Biochemist: This site on phosphoribosylpyrophosphate synthetase from a Bacteroidota bacterium mixes greasy strand and helix surfaces with charged side chains. How does a minibinder cover the hydrocarbon without stranding the polar groups? We begin with these sequences.

Target: MITQRSSVGFDTLYDAIEQAKREGYSIEFVINERGFLDPDSGKTYLPESITAMEVIRIDAPYSEPDAQSILYLLQTVDGRRGWVSDAYGPYSNETLAGHLSRIVENFNSES

Starting binder: NKIIIKITSKGPLSKDDIREVIKILRESGGRKVDILLFAKDADLFLVGNTLAIFYENGKTEKMKFDNDYQKAIDFLEKLLQ

The two are predicted to dock like this:
Amino acid sequence: MITQRSSVGFDTLYDAIEQAKREGYSIEFVINERGFLDPDSGKTYLPESITAMEVIRIDAPYSEPDAQSILYLLQTVDGRRGWVSDAYGPYSNETLAGHLSRIVENFNSES
Amino acid sequence: NKIIIKITSKGPLSKDDIREVIKILRESGGRKVDILLFAKDADLFLVGNTLAIFYENGKTEKMKFDNDYQKAIDFLEKLLQ
């Protein structure tokens, strides 16, 4: 299931990540070519193994209007919860964009 | 040969954002495109044959279309009205 969460109440990406951790999104996923790596367990979750995604947009400070961040809160098929961010902007996230497209496509096929 | 286009809007989902999506679809030239658009108050995902808009209030608009983009374009043009 895909949802969007309002950014109201989050001044920074750091604040949003800390709230996500308090909500049980404890895994800091690392992007690799196959999907989302949990570095503590060494397990990589394919995009098709993501069962829920929540999207949080964090607006840049006024002095940097083009530096938005997006935080993705992910739930996995085996009940794990983690987060990943695109804080470095769109140029560093080509692999992430592909994984996100596969997540969305998988959710659409389940309708 | 699918193209994935990520768009980060300057603010809330705007009519200009919707016009940009329409332009991409009209200019696709028969190629398959995925569009991931992130706005302050909504996300617009066109992936495969599904267009979905997820609003921050929890509302979702979703439509399926055929292998050509005309139905998706028509849907988006209604949002401009």
């Amino acid at each position: 299931m895909i949802t969007q969460r309002s950014s109201v109440g989050f001044d920074t990406l750091y604040d949003a990540i800390e709230q996500a951790k308090r909500e049980g999104y404890s895994i800091e996923f690392v992007i690799n070519e196959r999907g989302f790596l949990d570095p503590d367990s060494g397990k990589t979750y394919l995009p098709e193994s993501i069962t829920a995604m929540e999207v949080i947009r964090i607006d840049a400070p006024y002095s940097e209007p083009d530096a938005q961040s997006i935080l993705y809160l992910l739930q996995t098929v085996d009940g794990r919860r983690g987060w990943v961010s695109d804080a470095y902007g769109p140029y560093s996230n080509e692999t992430l964009a592909g994984h996100l497209s596969r997540i969305v496509e998988n959710f659409n096929s389940e309708s | 040969n699918k193209i994935i286009i990520k768009i980060t809007s300057k603010g809330p989902l705007s009519k200009d954002d919707i016009r940009e999506v329409i332009k991409i679809l009209r200019e696709s030239g028969g190629r398959k495109v995925d569009i991931l658009l992130f706005a302050k108050d909504a996300d617009l995902f066109l992936v495969g044959n599904t267009l979905a808009i997820f609003y921050e209030n929890g509302k979702t608009e979703k439509m399926k279309f055929d292998n050509d983009y005309q139905k998706a374009i028509d849907f988006l043009e209604k949002l401009l009205q």

Structural biologist: All the structures and outcomes here are model predictions, and none is a measurement. Initially, binder F38 lies against target V55, I70 and Y72, with a backbone hydrogen bond to R57. Binder F45 and V47 rest on the target's helical V104, while binder K2, K6, K10 and K40 form salt bridges. Each step is compared with the template, the best design so far.

Biochemist: What comes of the binder loop swaps T8I and S9P?

Structural biologist: The pair ranks better and becomes the template. Threonine 8 lay against target Q68, whereas isoleucine meets I70, plausibly a good hydrocarbon match. Proline keeps serine's backbone hydrogen bond to target R57 and may stiffen the loop. Either swap could be responsible.

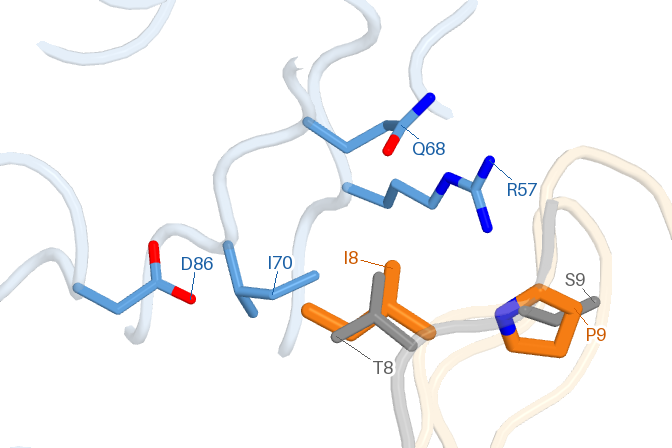
T8I and S9P near target R57, Q68 and I70, with old side chains gray, new ones orange and target residues blue. Dashes in these pictures mark polar contacts in a single prediction; the description keeps to bonds found in a majority of the models.

Biochemist: And A42V with K62L, both in strands?

Structural biologist: That ranks worse, so the template stays. Position 42 only grazes target Q4 either way. Lysine 62 brushed target N108 and S111, and leucine brushes just S111. Elsewhere, binder K10 loses its salt bridge to target D66, but these contacts offer no clear cause.

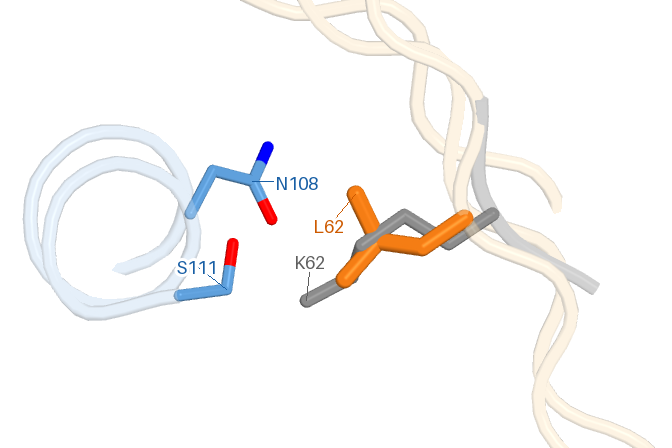
K62L beside target N108 and S111.

Biochemist: Suppose we take A39R and V47A.

Structural biologist: The design ranks far worse, with no reliable docking predicted. In the template, loop residue A39 makes a backbone hydrogen bond to target Q4, and strand residue V47 covers target V104 and E105. Arginine may crowd the loop, while alanine may leave the helix poorly covered.

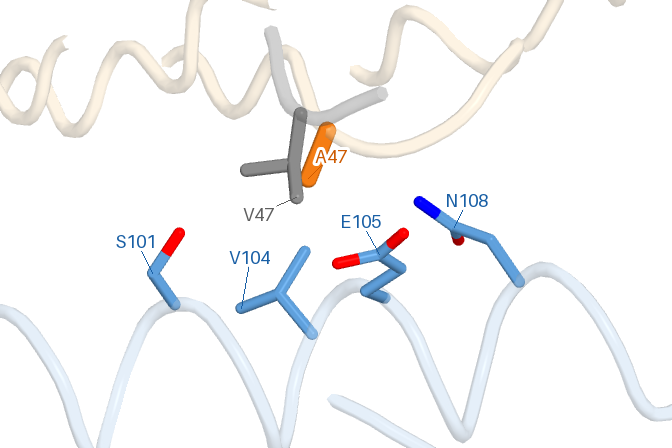
V47A with target S101, V104, E105 and N108.

Biochemist: How about K2A together with A39L?

Structural biologist: Far worse is how it ranks, and the binder's placement is uncertain. Binder K2 hardly reaches target E105 in this template, so I suspect the bulkier leucine disturbs the backbone bond from position 39 to Q4, though the swaps aren't separated.

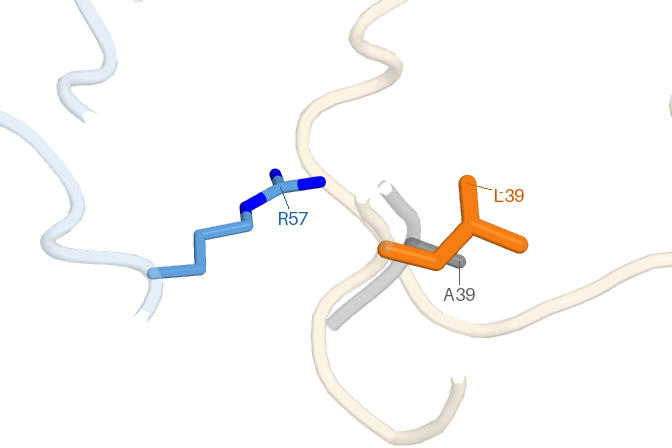
A39L near target R57, with the variant overlaid on the template's pose.

Biochemist: What does the step with D34S and K40G do?

Structural biologist: It ranks far worse, leaving no trustworthy complex. Binder D34, on a strand, hydrogen-bonded to target S101, and K40 paired with target D59. Serine is shorter than aspartate and uncharged, and glycine removes a side chain while loosening the loop. Either might undermine the fit.

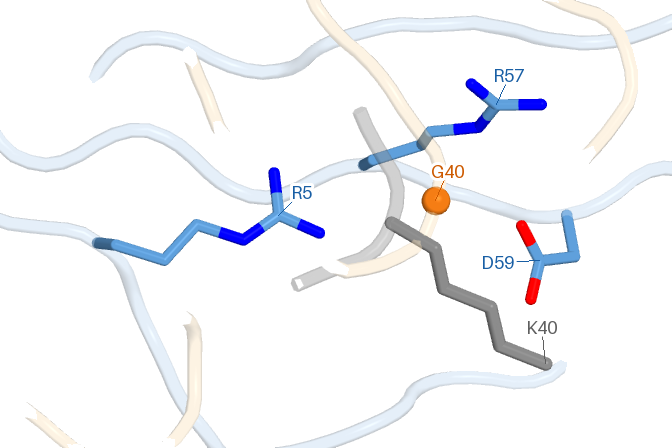
K40G near target R5, R57 and D59.

Biochemist: Next come G11I, A39L and A42L.

Structural biologist: Together they rank far worse, and no convincing binding mode emerges. Binder G11 only skimmed target R57, while A39 bonded to Q4 and A42 grazed it. All three swaps add bulk where small residues may be needed for close approach or loop shape.

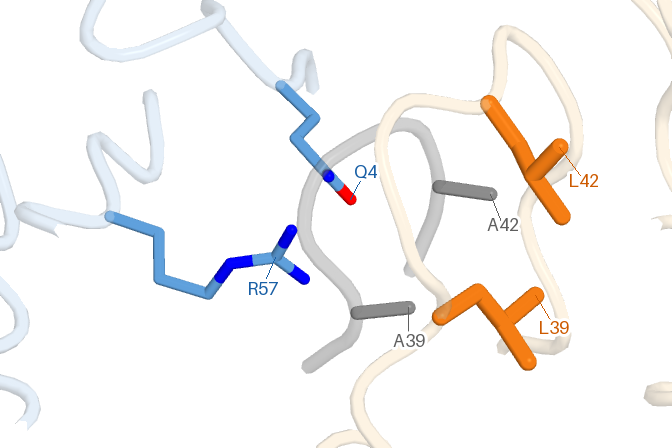
A39L and A42L beside target Q4 and R57.

Biochemist: Where do V47K and Y55T leave us?

Structural biologist: With a design that ranks far worse and cannot be placed reliably. Binder Y55 had little contact with target Q4, though it could support the binder's fold. Lysine 47 might seem a partner for target E105, but it gives up the compact hydrocarbon that sat against V104.

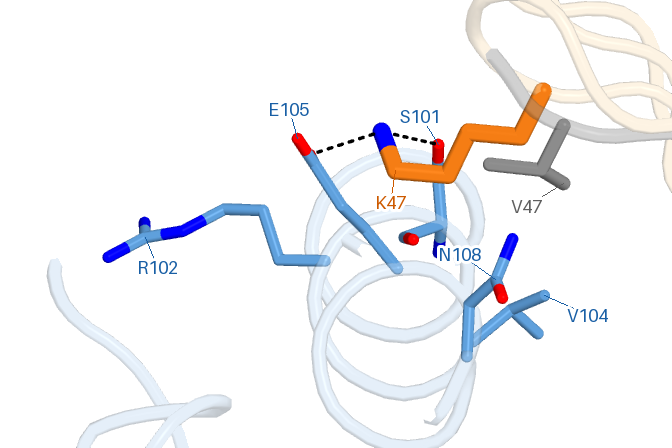
V47K facing target S101, V104, E105 and N108.

Biochemist: Now K40Y, D43L and T50V?

Structural biologist: This set ranks better and is the new template. Tyrosine 40 trades the salt bridge with target D59 for a hydrogen bond, lies against R57 and D59, and bonds to Q4 through the backbone. On the binder's strands, L43 keeps aspartate's contacts with target Q4 and V55, and V50 keeps threonine's with N108. Removing a charge beside V55 plausibly makes burial easier, though no swap is isolated. Binder I8 also gains target Y88, while K10 loses its bonds to R57 and D66, and E56 its backbone bond to Q4.

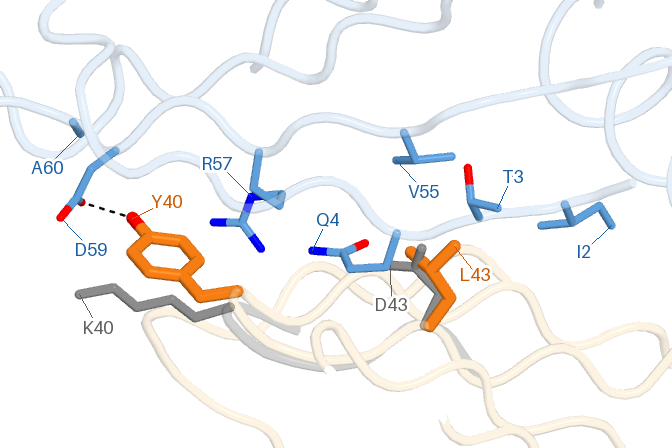
K40Y and D43L among target Q4, V55, R57 and D59.

Biochemist: What follows from K6T, K10E and A39S?

Structural biologist: They rank about the same, and the template is kept. Position 6 gives up its salt bridge to target D86 and only brushes A97. Position 10 loses a faint contact with target P65. Serine 39 makes a backbone bond to Q4, which alanine merely grazes in this template, and binder K62 loses a hydrogen bond to target S111. Either the losses matter little or a gain offsets them.

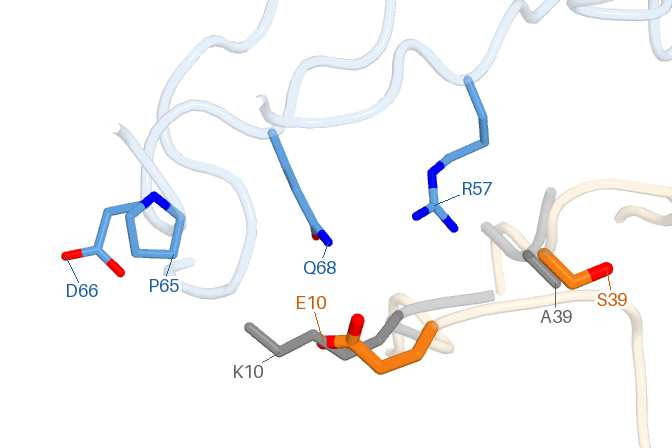
A39S and K10E near target R57, P65, D66 and Q68.

Biochemist: Take D34T, V47M and E56Q.

Structural biologist: That combination ranks far worse. The binder shifts, and threonine 34 lacks the hydrogen bond to target S101. Methionine 47 lies on L100, S101 and V104 instead of V104 and E105, while position 56 stays marginal. Binder K2 and I4 pick up target E94, and I8 picks up Q68, but F45 leaves I2, V50 leaves N108 and K62 leaves S111. The longer methionine or the lost S101 bond may cause the slippage.

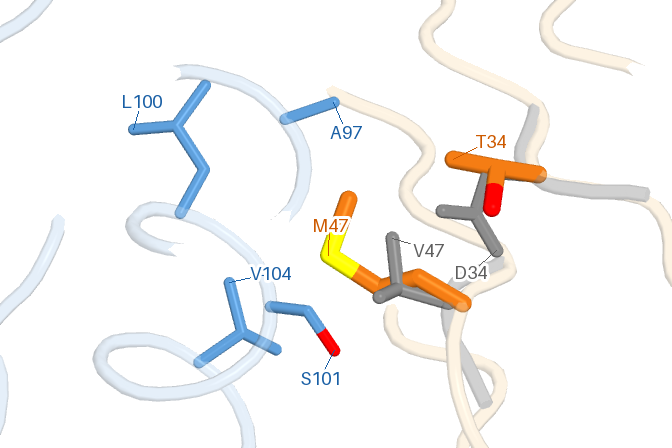
V47M and D34T with target A97, L100, S101 and V104, the template overlaid on the variant's pose.

Biochemist: How do A39R, Y40F and K62R fare?

Structural biologist: They rank far worse, without a dependable docked structure. Phenylalanine lacks the hydroxyl that tyrosine 40 can offer target D59, and arginine 62 replaces a lysine bonded to S111. Still, a large residue at 39 is the recurring suspect, since alanine there sits near target Q4 and R57.

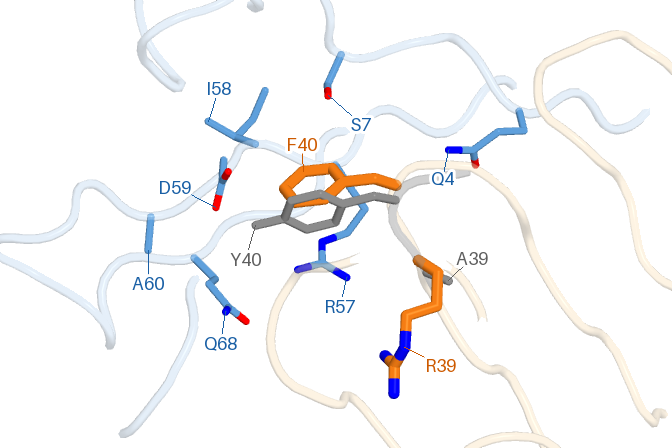
Y40F and A39R near target Q4, R57 and D59, with the variant overlaid on the template's pose.

Biochemist: What about the strand swaps L43V and F45I?

Structural biologist: The result ranks worse. Valine 43 still meets target Q4 and V55, but isoleucine 45 touches only V104, where phenylalanine spanned I2 and V104. Both replacements remain hydrophobic, so reach and shape probably matter too.

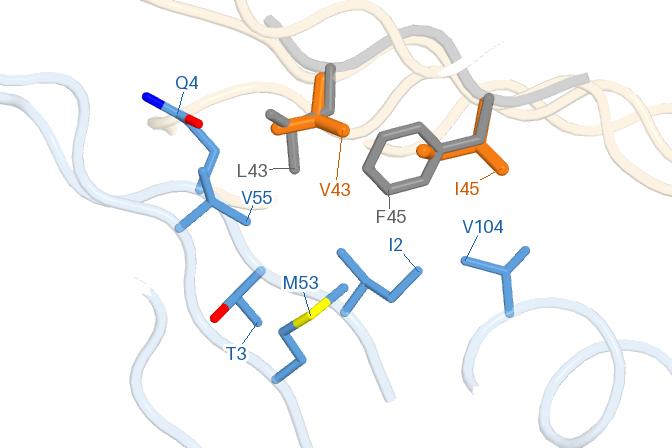
L43V and F45I with target I2, Q4, V55 and V104.

Biochemist: And D34N with K64H?

Structural biologist: These rank worse than the template. Asparagine is about aspartate's size, yet the hydrogen bond to target S101 fades to a slight touch. Histidine 64 loses only a marginal contact with target S111. That points tentatively to the carboxylate at 34, a stronger acceptor than an amide.

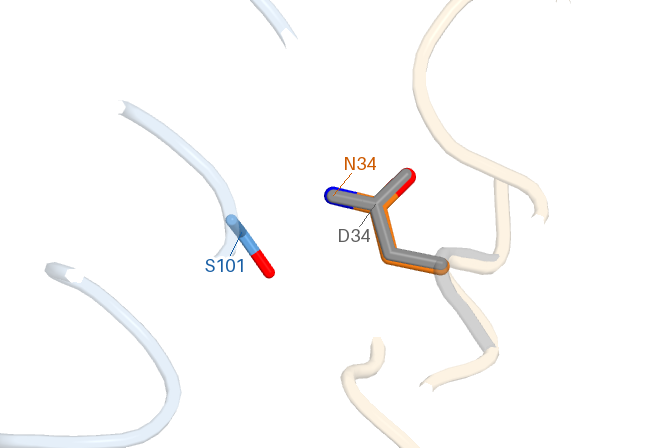
D34N beside target S101.

Biochemist: What happens with D34F and A39E?

Structural biologist: The variant ranks far worse. It docks differently, with phenylalanine 34 against target L100 instead of bonding to S101. Glutamate 39 has no lasting contact, where alanine brushed Q4 and R57. The new hydrophobic contact apparently cannot make up for what is disturbed.

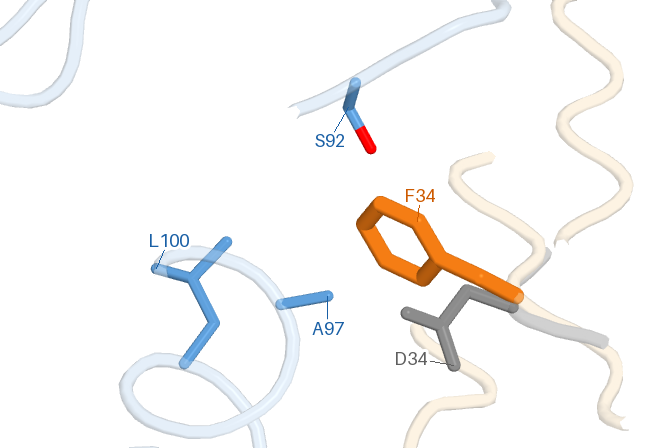
D34F near target S92, A97 and L100, the template overlaid on the variant's pose.

Biochemist: Consider P9S, Y40K and L43D.

Structural biologist: Restoring those starting residues ranks worse. Serine 9 keeps the backbone bond to target R57. Lysine 40 only grazes Q4, R57 and D59, all of which tyrosine engaged. Aspartate 43 holds on to Q4 but loses V55, consistent with a charge suiting that greasy spot poorly.

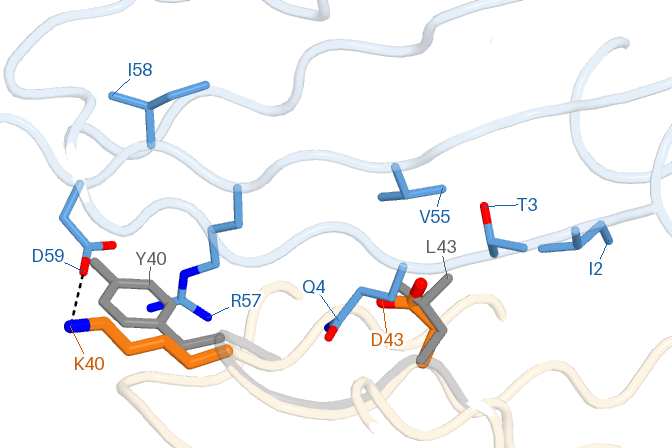
Y40K and L43D with target Q4, V55, R57 and D59.

Biochemist: And Y40K paired with L51V?

Structural biologist: This one ranks better and takes over as the template. Lysine 40 keeps the backbone bond to target Q4 but drops tyrosine's contacts with R57 and D59. Strand position 51 has no persistent target contact as leucine or valine, so any effect is probably indirect. Binder K10 and E56 regain backbone bonds to R57 and Q4, I8 trades target Y88 for Q68, and K62 loses its bond to S111. Tyrosine thus seems dispensable, hinting that P9S or L43D hurt the previous step, unless L51V compensates here.

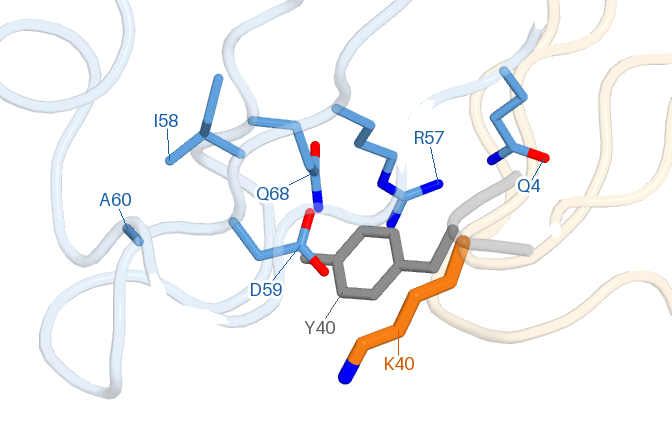
Y40K near target Q4, R57 and D59.

Biochemist: Which design comes out on top overall?

Structural biologist: That one. It carries T8I, S9P, D43L, T50V and L51V, ranks far better than the start, and has a confidently predicted interface.

Final binder: NKIIIKIIPKGPLSKDDIREVIKILRESGGRKVDILLFAKDALLFLVGNVVAIFYENGKTEKMKFDNDYQKAIDFLEKLLQ

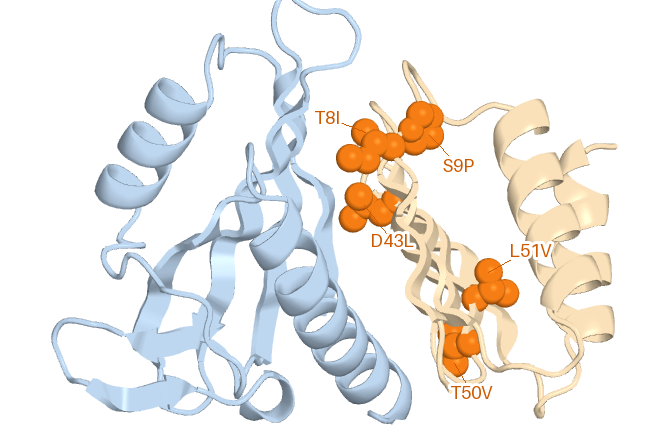
The final complex, with the target pale blue, the binder pale orange and side chains that differ from the start as orange spheres.

Biochemist: So what does this target want from a binder?

Structural biologist: The predictions favor a hydrophobic face edged with hydrogen bonds. Binder F38, never varied, covers target V55, I70 and Y72. Leucine suits 43 beside V55, an aromatic at 45 spans I2 and V104, and valines at 47 and 50 fit the helix around V104 and N108. At the edges, they favor aspartate at 34 for target S101, and loops that offer backbone bonds to R57 and Q4, with I8 and P9 in one and lysine or tyrosine at 40 in another.

They also favor keeping 39 small, as alanine or serine. Designs with larger residues there, any tested replacement of D34 or V47, or smaller side chains at both 43 and 45 all rank worse. Because swaps always come in groups, these preferences are inferences, best supported where the pattern repeats.